# Nanobody substitutions against a multi-ubiquitin domain-containing protein

The target is a multi-ubiquitin domain-containing protein from Nitrososphaeria, possibly a single domain of it.

Target sequence: MELTKVERENKVYVNDKAIVLDKNAITASELLELAGFSSLAYNIYLVLDRKRKKSKLLGENKKIKVETGMRFDATLKQT

Starting nanobody, numbered sequentially along the chain: QVQLVESGGGLVQAGGSLRLSCAASGSIFSIHFAGWYRQAPGKQRELVATIDSGGITAYADSVKGRFTISRDNAKNTVYLQMNSLKPEDTAVYYCRHSELYGLTPKFYWGQGTQVTVSS

The predicted pose of the binder on its target:
């Protein structure tokens, strides 16, 4: 018998710091702010491959389907 | 429960100044992130200024050089000093605080304060 929980917490990492999110989908700007970074000051990248240093810049309004174990890099915008 | 109360809005002539305050009351552990947003009639809400836990500030281009965000952690209060006000700054200004409960962030919103800048 398969038990399915409707409420799922997703543990993700922003700049190697763990945060627990209570939703499956958020925008990139929301994720930044939940992690304590200003969307005015920071870009956020989805880490695709840490070993090969591949990451993808996320647009401010891009909706992200959040899954446990996802890693993000928040970096300052160029002045 | 945390409640945020904005104050300091009002009517001011162009070129004037206002200082907004956002006081947090209730059970608050630490301000993780704070920001000021504004919404003018018929427009989407926009982020205007932010301050993080380390005191790093950032501003929307439309207010940079005129607005200054600051915080007083002892009073759990965030301020927005608005100088050289223009009619396009007319809006309801909202503050937002976040707190970090273990690994879980929580956001709190104020009810807003009206700022009206006349020409």
């Amino acid at each position: 018998m398969e038990l399915t929980k409707v409420e799922r917490e997703n543990k993700v990492y922003v700049n190697d710091k763990a945060i627990v999110l209570d939703k499956n989908a958020i925008t990139a700007s929301e994720l930044l702010e939940l992690a304590g970074f200003s969307s005015l000051a920071y870009n956020i990248y989805l880490v695709l491959d840490r070993k090969r240093k591949k990451s993808k810049l996320l647009g401010e309004n891009k909706k992200i389907k959040v899954e446990t174990g996802m890693r993000f890099d928040a970096t300052l915008k160029q002045t | 429960q945390v409640q945020l109360v904005e104050s300091g809005g009002g009517l001011v002539q162009a070129g004037g100044s206002l200082r907004l305050s956002c006081a947090a009351s209730g059970s608050i552990f630490s301000i993780h992130f704070a920001g000021w947003y504004r919404q003018a009639p018929g427009k989407q809400r926009e982020l205007v200024a932010t301050i993080d836990s380390g005191g790093i500030t950032a501003y929307a281009d439309s207010v940079k050089g005129r607005f200054t965000i600051s915080r007083d952690n002892a009073k759990n209060t965030v301020y927005l000093q608005m100088n050289s006000l223009k009619p396009e700054d007319t809006a309801v200004y909202y503050c937002r605080h976040s707190e970090l409960y273990g690994l879980t962030p929580k956001f709190y919103w104020g009810q807003g304060t009206q700022v009206t800048v006349s020409s």

All structures and binding effects described here are computed, not measured.

## 1. F107Y

Binder F107, in CDR3, packs against the target's helical E33 and L34. Compared with the starting design, the F107Y mutant has equivalent predicted binding and is not kept. Tyrosine hydrogen-bonds to target K23 but no longer packs against E33, so gain and loss may cancel.

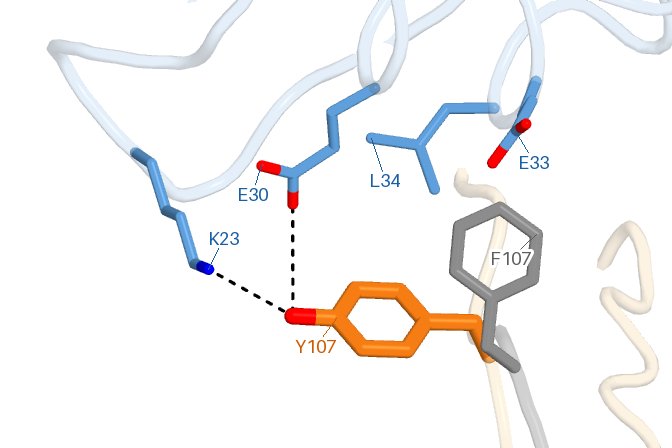
F107Y near target K23, E30, E33 and L34, with the old side chain gray, the new one orange and target residues blue. These views use one predicted model apiece and draw its polar contacts as dashes; the text counts only contacts that most of the models share.

## 2. H32F and T104R

Binder H32, in CDR1, rests against target A35 and G36 and hydrogen-bonds to the A35 backbone, while T104, in CDR3, only grazes target V20. Together, H32F and T104R are predicted to enhance binding, and this mutant becomes the parent, the design on which further substitutions are made.

F32 keeps the packing without the hydrogen bond. R104 packs against V20 and forms a salt bridge with target E9. A more hydrophobic ring and a new charge pair could both help, but their contributions cannot be separated.

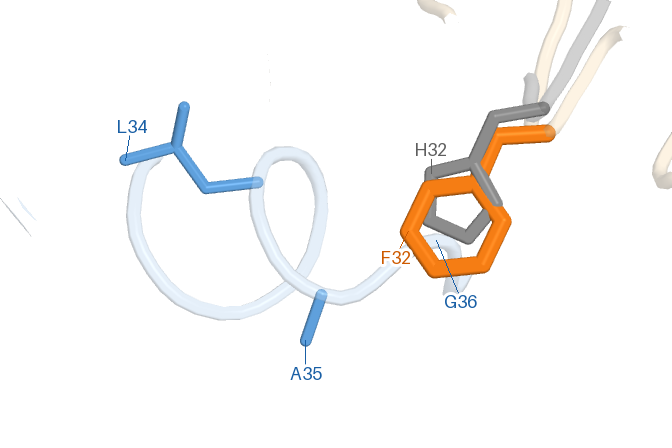
H32F beside target L34, A35 and G36.

## 3. S98I

Binder S98, in CDR3, makes no lasting contact with the target. With S98I, the nanobody is expected to be a tighter partner, and the substitution is carried forward. I98 packs against target E33 and L34, while binder F107 gives up its E33 contact. The larger, branched hydrocarbon probably covers helix surface that serine cannot reach.

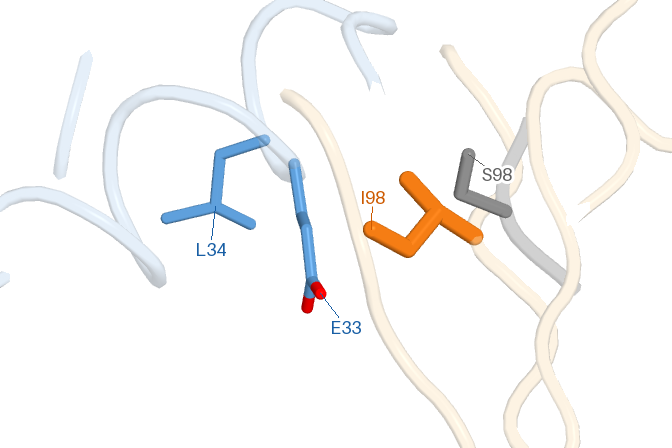
S98I beside target E33 and L34.

## 4. P105M

Binder P105, in CDR3, lies against target L34. Set against the parent, P105M has far worse predicted binding and is dropped. The mutant yields no reliable bound arrangement, so its contacts cannot be read. Proline restricts the backbone and may hold this loop in a shape that fits the target.

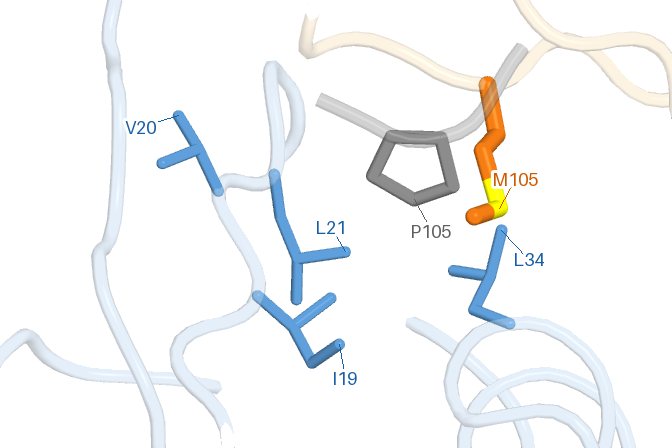
P105M with target I19, V20, L21 and L34.

## 5. Y59H

Binder Y59, in CDR2, only brushes target L40. Y59H is predicted to leave binding about the same, and the parent stands. Histidine makes equally marginal contact, suggesting that this position contributes little.

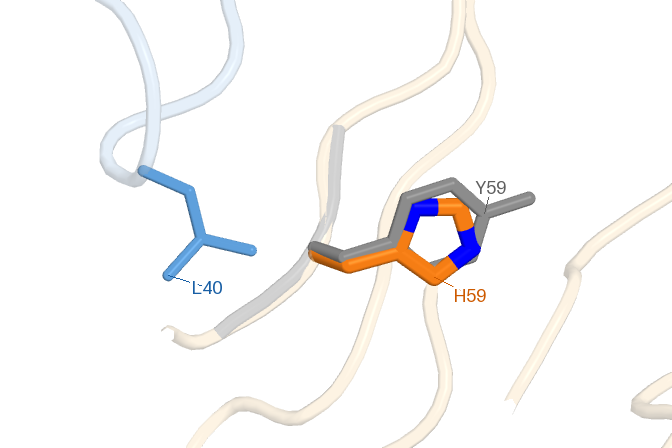
Y59H near target L40.

## 6. F32D

Binder F32 covers target A35 and G36, where a helix gives way to a loop. F32D is expected to make a looser partner and is discarded. Aspartate has no persistent target contact. A short, charged side chain seems poorly suited to covering two small, uncharged residues.

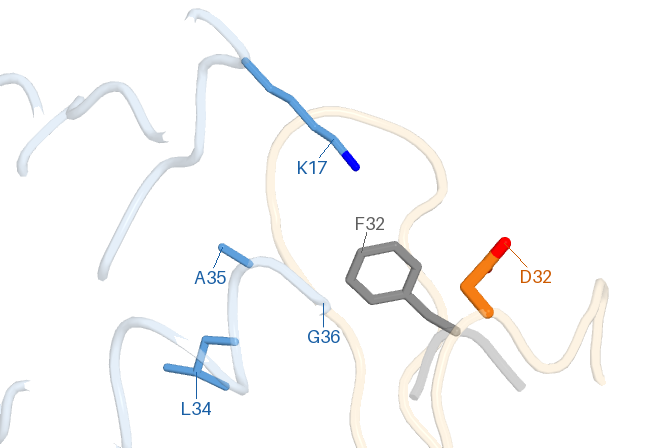
F32D with target K17, L34, A35 and G36.

## 7. F32T

F32T replaces the same ring, which packs against target A35 and G36, with a small neutral side chain. Its computed binding is worse than the parent's, so F32 stays. Threonine only skims G36. Since both smaller residues fare worse, lost packing is a likelier shared cause than charge.

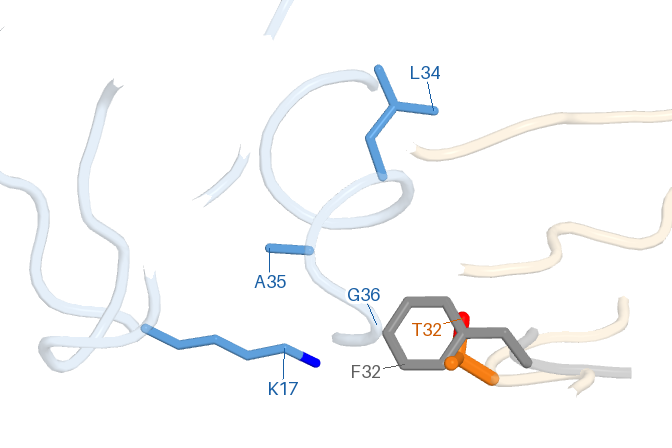
F32T with target K17, L34, A35 and G36.

## 8. F107A

In the current parent, binder F107 touches target K23 and L34 only lightly. F107A is predicted to enhance binding and becomes the new parent. Alanine just reaches L34, while binder R96 gains a salt bridge with target E30. Removing an underused ring may make room for this pairing, which the similarly bulky tyrosine did not produce in the starting design.

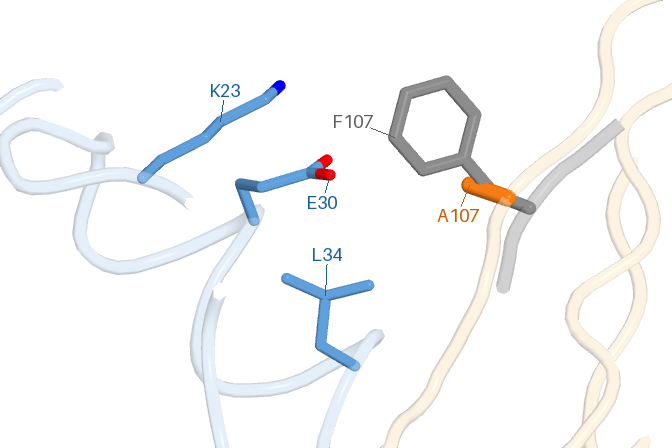
F107A with target K23, E30 and L34.

## 9. F33A

Binder F33, in CDR1, packs against target E33, G36, F37 and S38. With F33A, the nanobody is expected to bind about as tightly as before, and the parent is retained.

Alanine only grazes G36, and binder Y37 and R96 lose their hydrogen bond and salt bridge, respectively, to target E33. Meanwhile, binder T50 gains packing against target L40, and binder S53 hydrogen-bonds to the backbone of target G36. These new contacts may offset the losses.

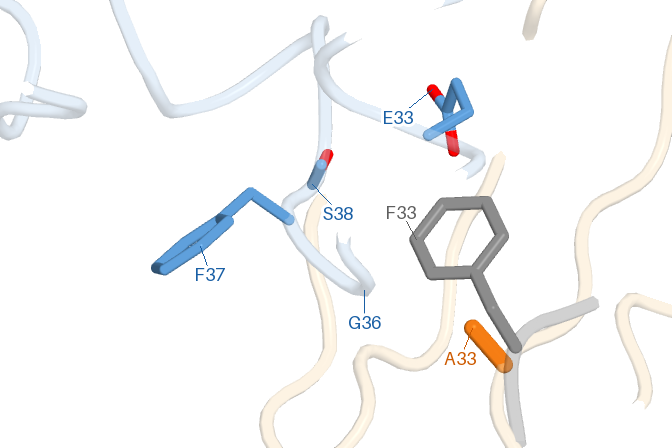
F33A with target E33, G36, F37 and S38.

## 10. P105M

P105M again replaces the proline that rests on target L34, now in a parent carrying F107A. Its predicted binding is far worse, and proline stays. Methionine does pack against L34, but binder L103 loses contact with target A18. That alone hardly explains so large a drop, though it fits the idea that proline shapes the surrounding loop.

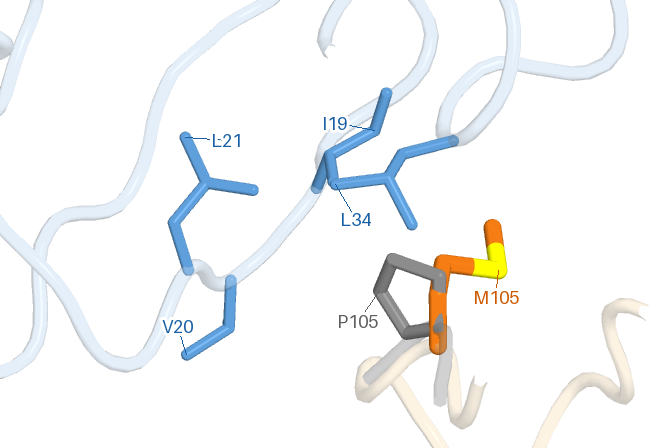
P105M with target I19, V20, L21 and L34.

## 11. I56V

Binder I56, in CDR2, has no stable target contact. I56V has little predicted effect on binding and is not adopted. Valine also stays off the target. A salt bridge appears between binder K106 and target D22, without evident benefit.

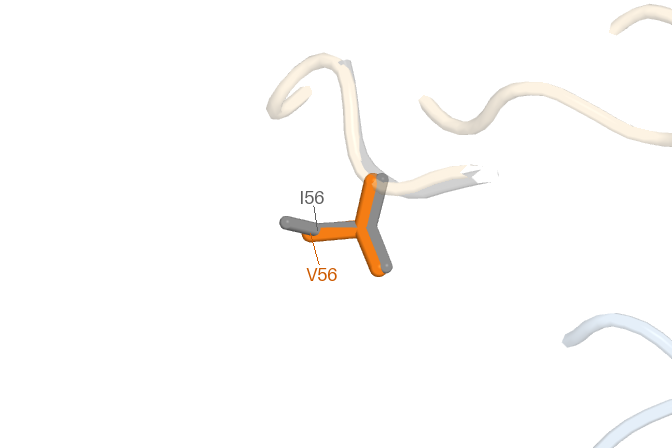
I56V, with no target residue close enough to draw.

## 12. I28T and K106R

Neither binder I28, in CDR1, nor K106, in CDR3, consistently touches the target in the parent. Combining I28T and K106R is expected to give a partner of similar strength, so neither is kept. T28 remains out of contact, while R106 forms a salt bridge with target D22. If this pair is exposed, competition from water may limit its value.

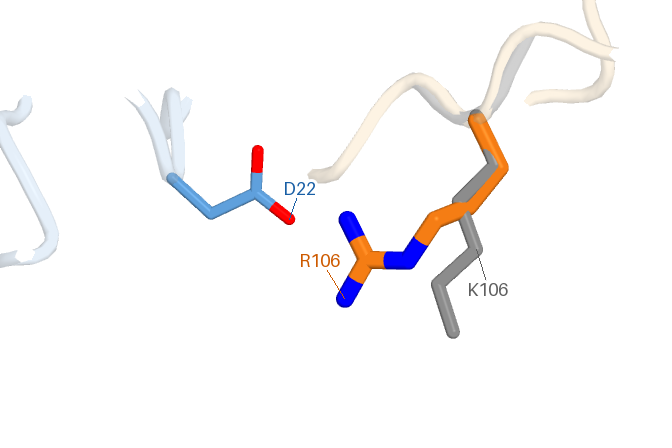
K106R near target D22.

## 13. G54L

Binder G54, in CDR2, makes no regular contact with the target. The G54L mutant roughly matches the parent in computed binding and is set aside. Leucine finds no target surface to cover. Neighboring S53 gains packing and backbone hydrogen bonds with target G36, apparently to little effect.

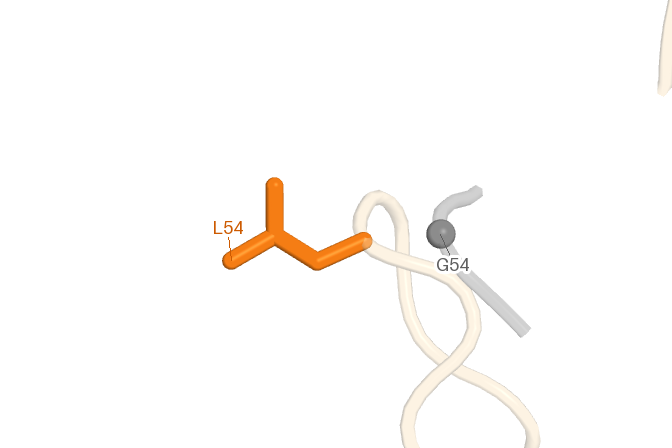
G54L, with no target residue close enough to draw.

## 14. Y101V

Binder Y101 lies in CDR3 but forms no sustained target contact. Y101V is predicted to make little difference to binding, and the parent stands. Valine does not engage the target either, so the ring appears dispensable.

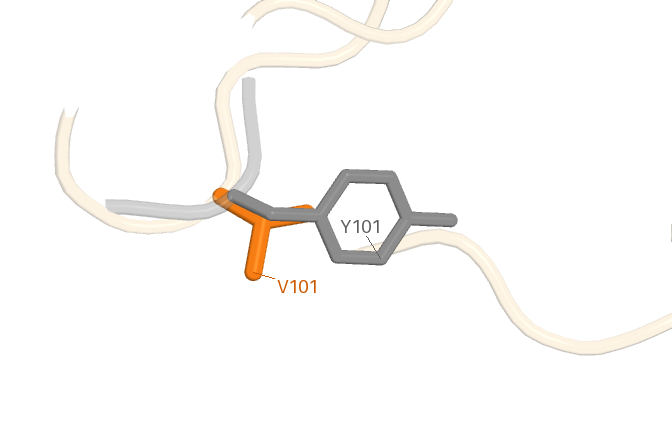
Y101V, with no target residue close enough to draw.

## 15. T57L

Binder T57, in CDR2, has no lasting hold on the target. T57L is expected to leave the nanobody an essentially unchanged partner and is not carried forward. Leucine remains out of contact, presumably leaving its extra hydrophobic surface unused. The contacts between binder S53 and target G36 reappear.

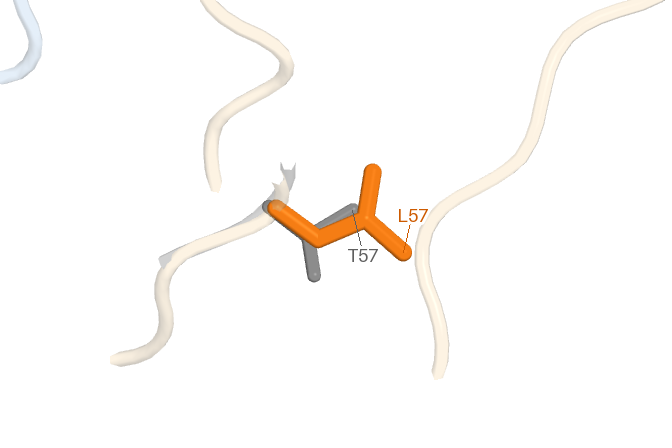
T57L, with no target residue close enough to draw.

## 16. Y59S

Y59S removes the binder ring that brushes target L40. Its predicted binding is equivalent to the parent's, and tyrosine stays. Serine also touches L40 only faintly, and binder S53 again engages target G36. With tyrosine, histidine and serine performing alike, side-chain size seems unimportant here.

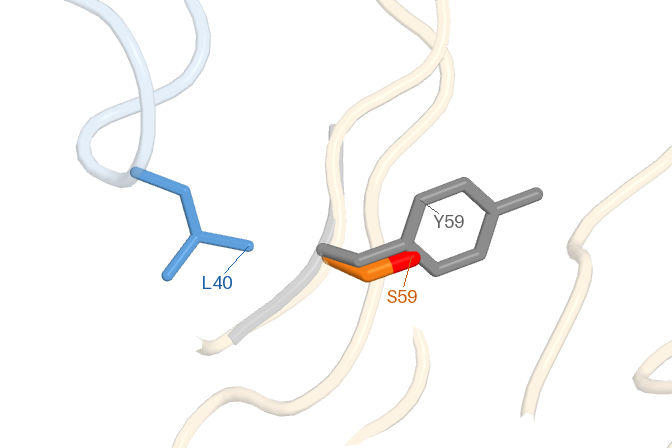
Y59S near target L40.

## 17. A58P

Binder A58, in CDR2, packs against target L40. A58P is predicted to have little effect on binding and is not retained. Proline extends the packing to target S38 and A41, and binder S53 once more engages target G36. The contacts do not explain why this broader footprint brings no gain.

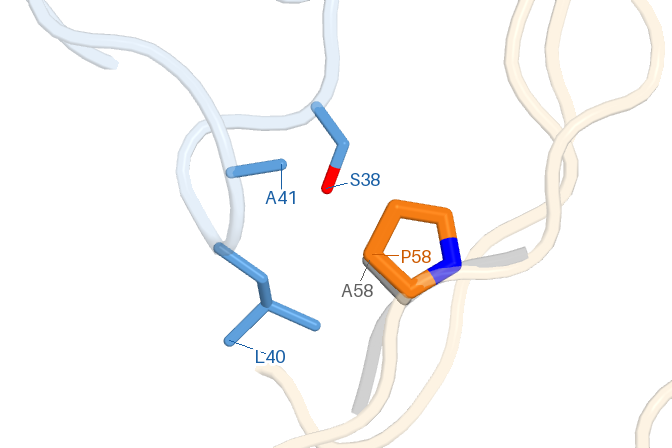
A58P with target S38, L40 and A41.

## Final design and what the target favors

The best design carries H32F, S98I, T104R and F107A. It is predicted to bind far better than the starting nanobody, and its interface is modelled with confidence.

Final sequence: QVQLVESGGGLVQAGGSLRLSCAASGSIFSIFFAGWYRQAPGKQRELVATIDSGGITAYADSVKGRFTISRDNAKNTVYLQMNSLKPEDTAVYYCRHIELYGLRPKAYWGQGTQVTVSS

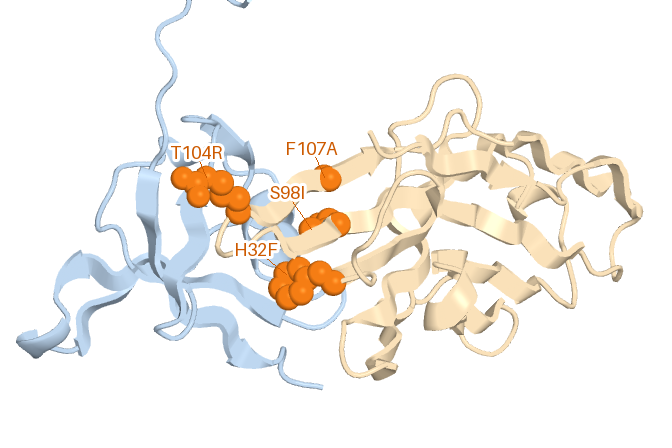
The final complex, with the target pale blue, the binder pale orange and side chains that differ from the start as orange spheres.

The predictions favor nonpolar cover and complementary charge along the target helix. Binder I98 packs against target E33 and L34, and P105 against L34. Binder R96 pairs with target E30 and E33, apparently helped by a small residue at 107, while framework Y37 hydrogen-bonds to E33. At binder position 32, a large ring suits target A35 and G36.

On the target's strand, binder L103 packs against A18 and V20 and makes a backbone hydrogen bond with V20. Binder R104 adds V20 packing and a salt bridge to target E9, though its benefit is seen only together with H32F. Along the target loop, binder T50 hydrogen-bonds to S38, and L47 and A58 cover L40. These three binder residues and L103 stay as in the starting design, while F33 makes broad contact but tolerates alanine.

The predictions argue most strongly against methionine in place of P105, and also against small polar or acidic residues at 32 and a retained phenylalanine at 107. The substitutions tried at binder positions 28, 54, 56 to 59, 101 and 106 offer no clear predicted gain, even when they add contacts with target D22 or G36.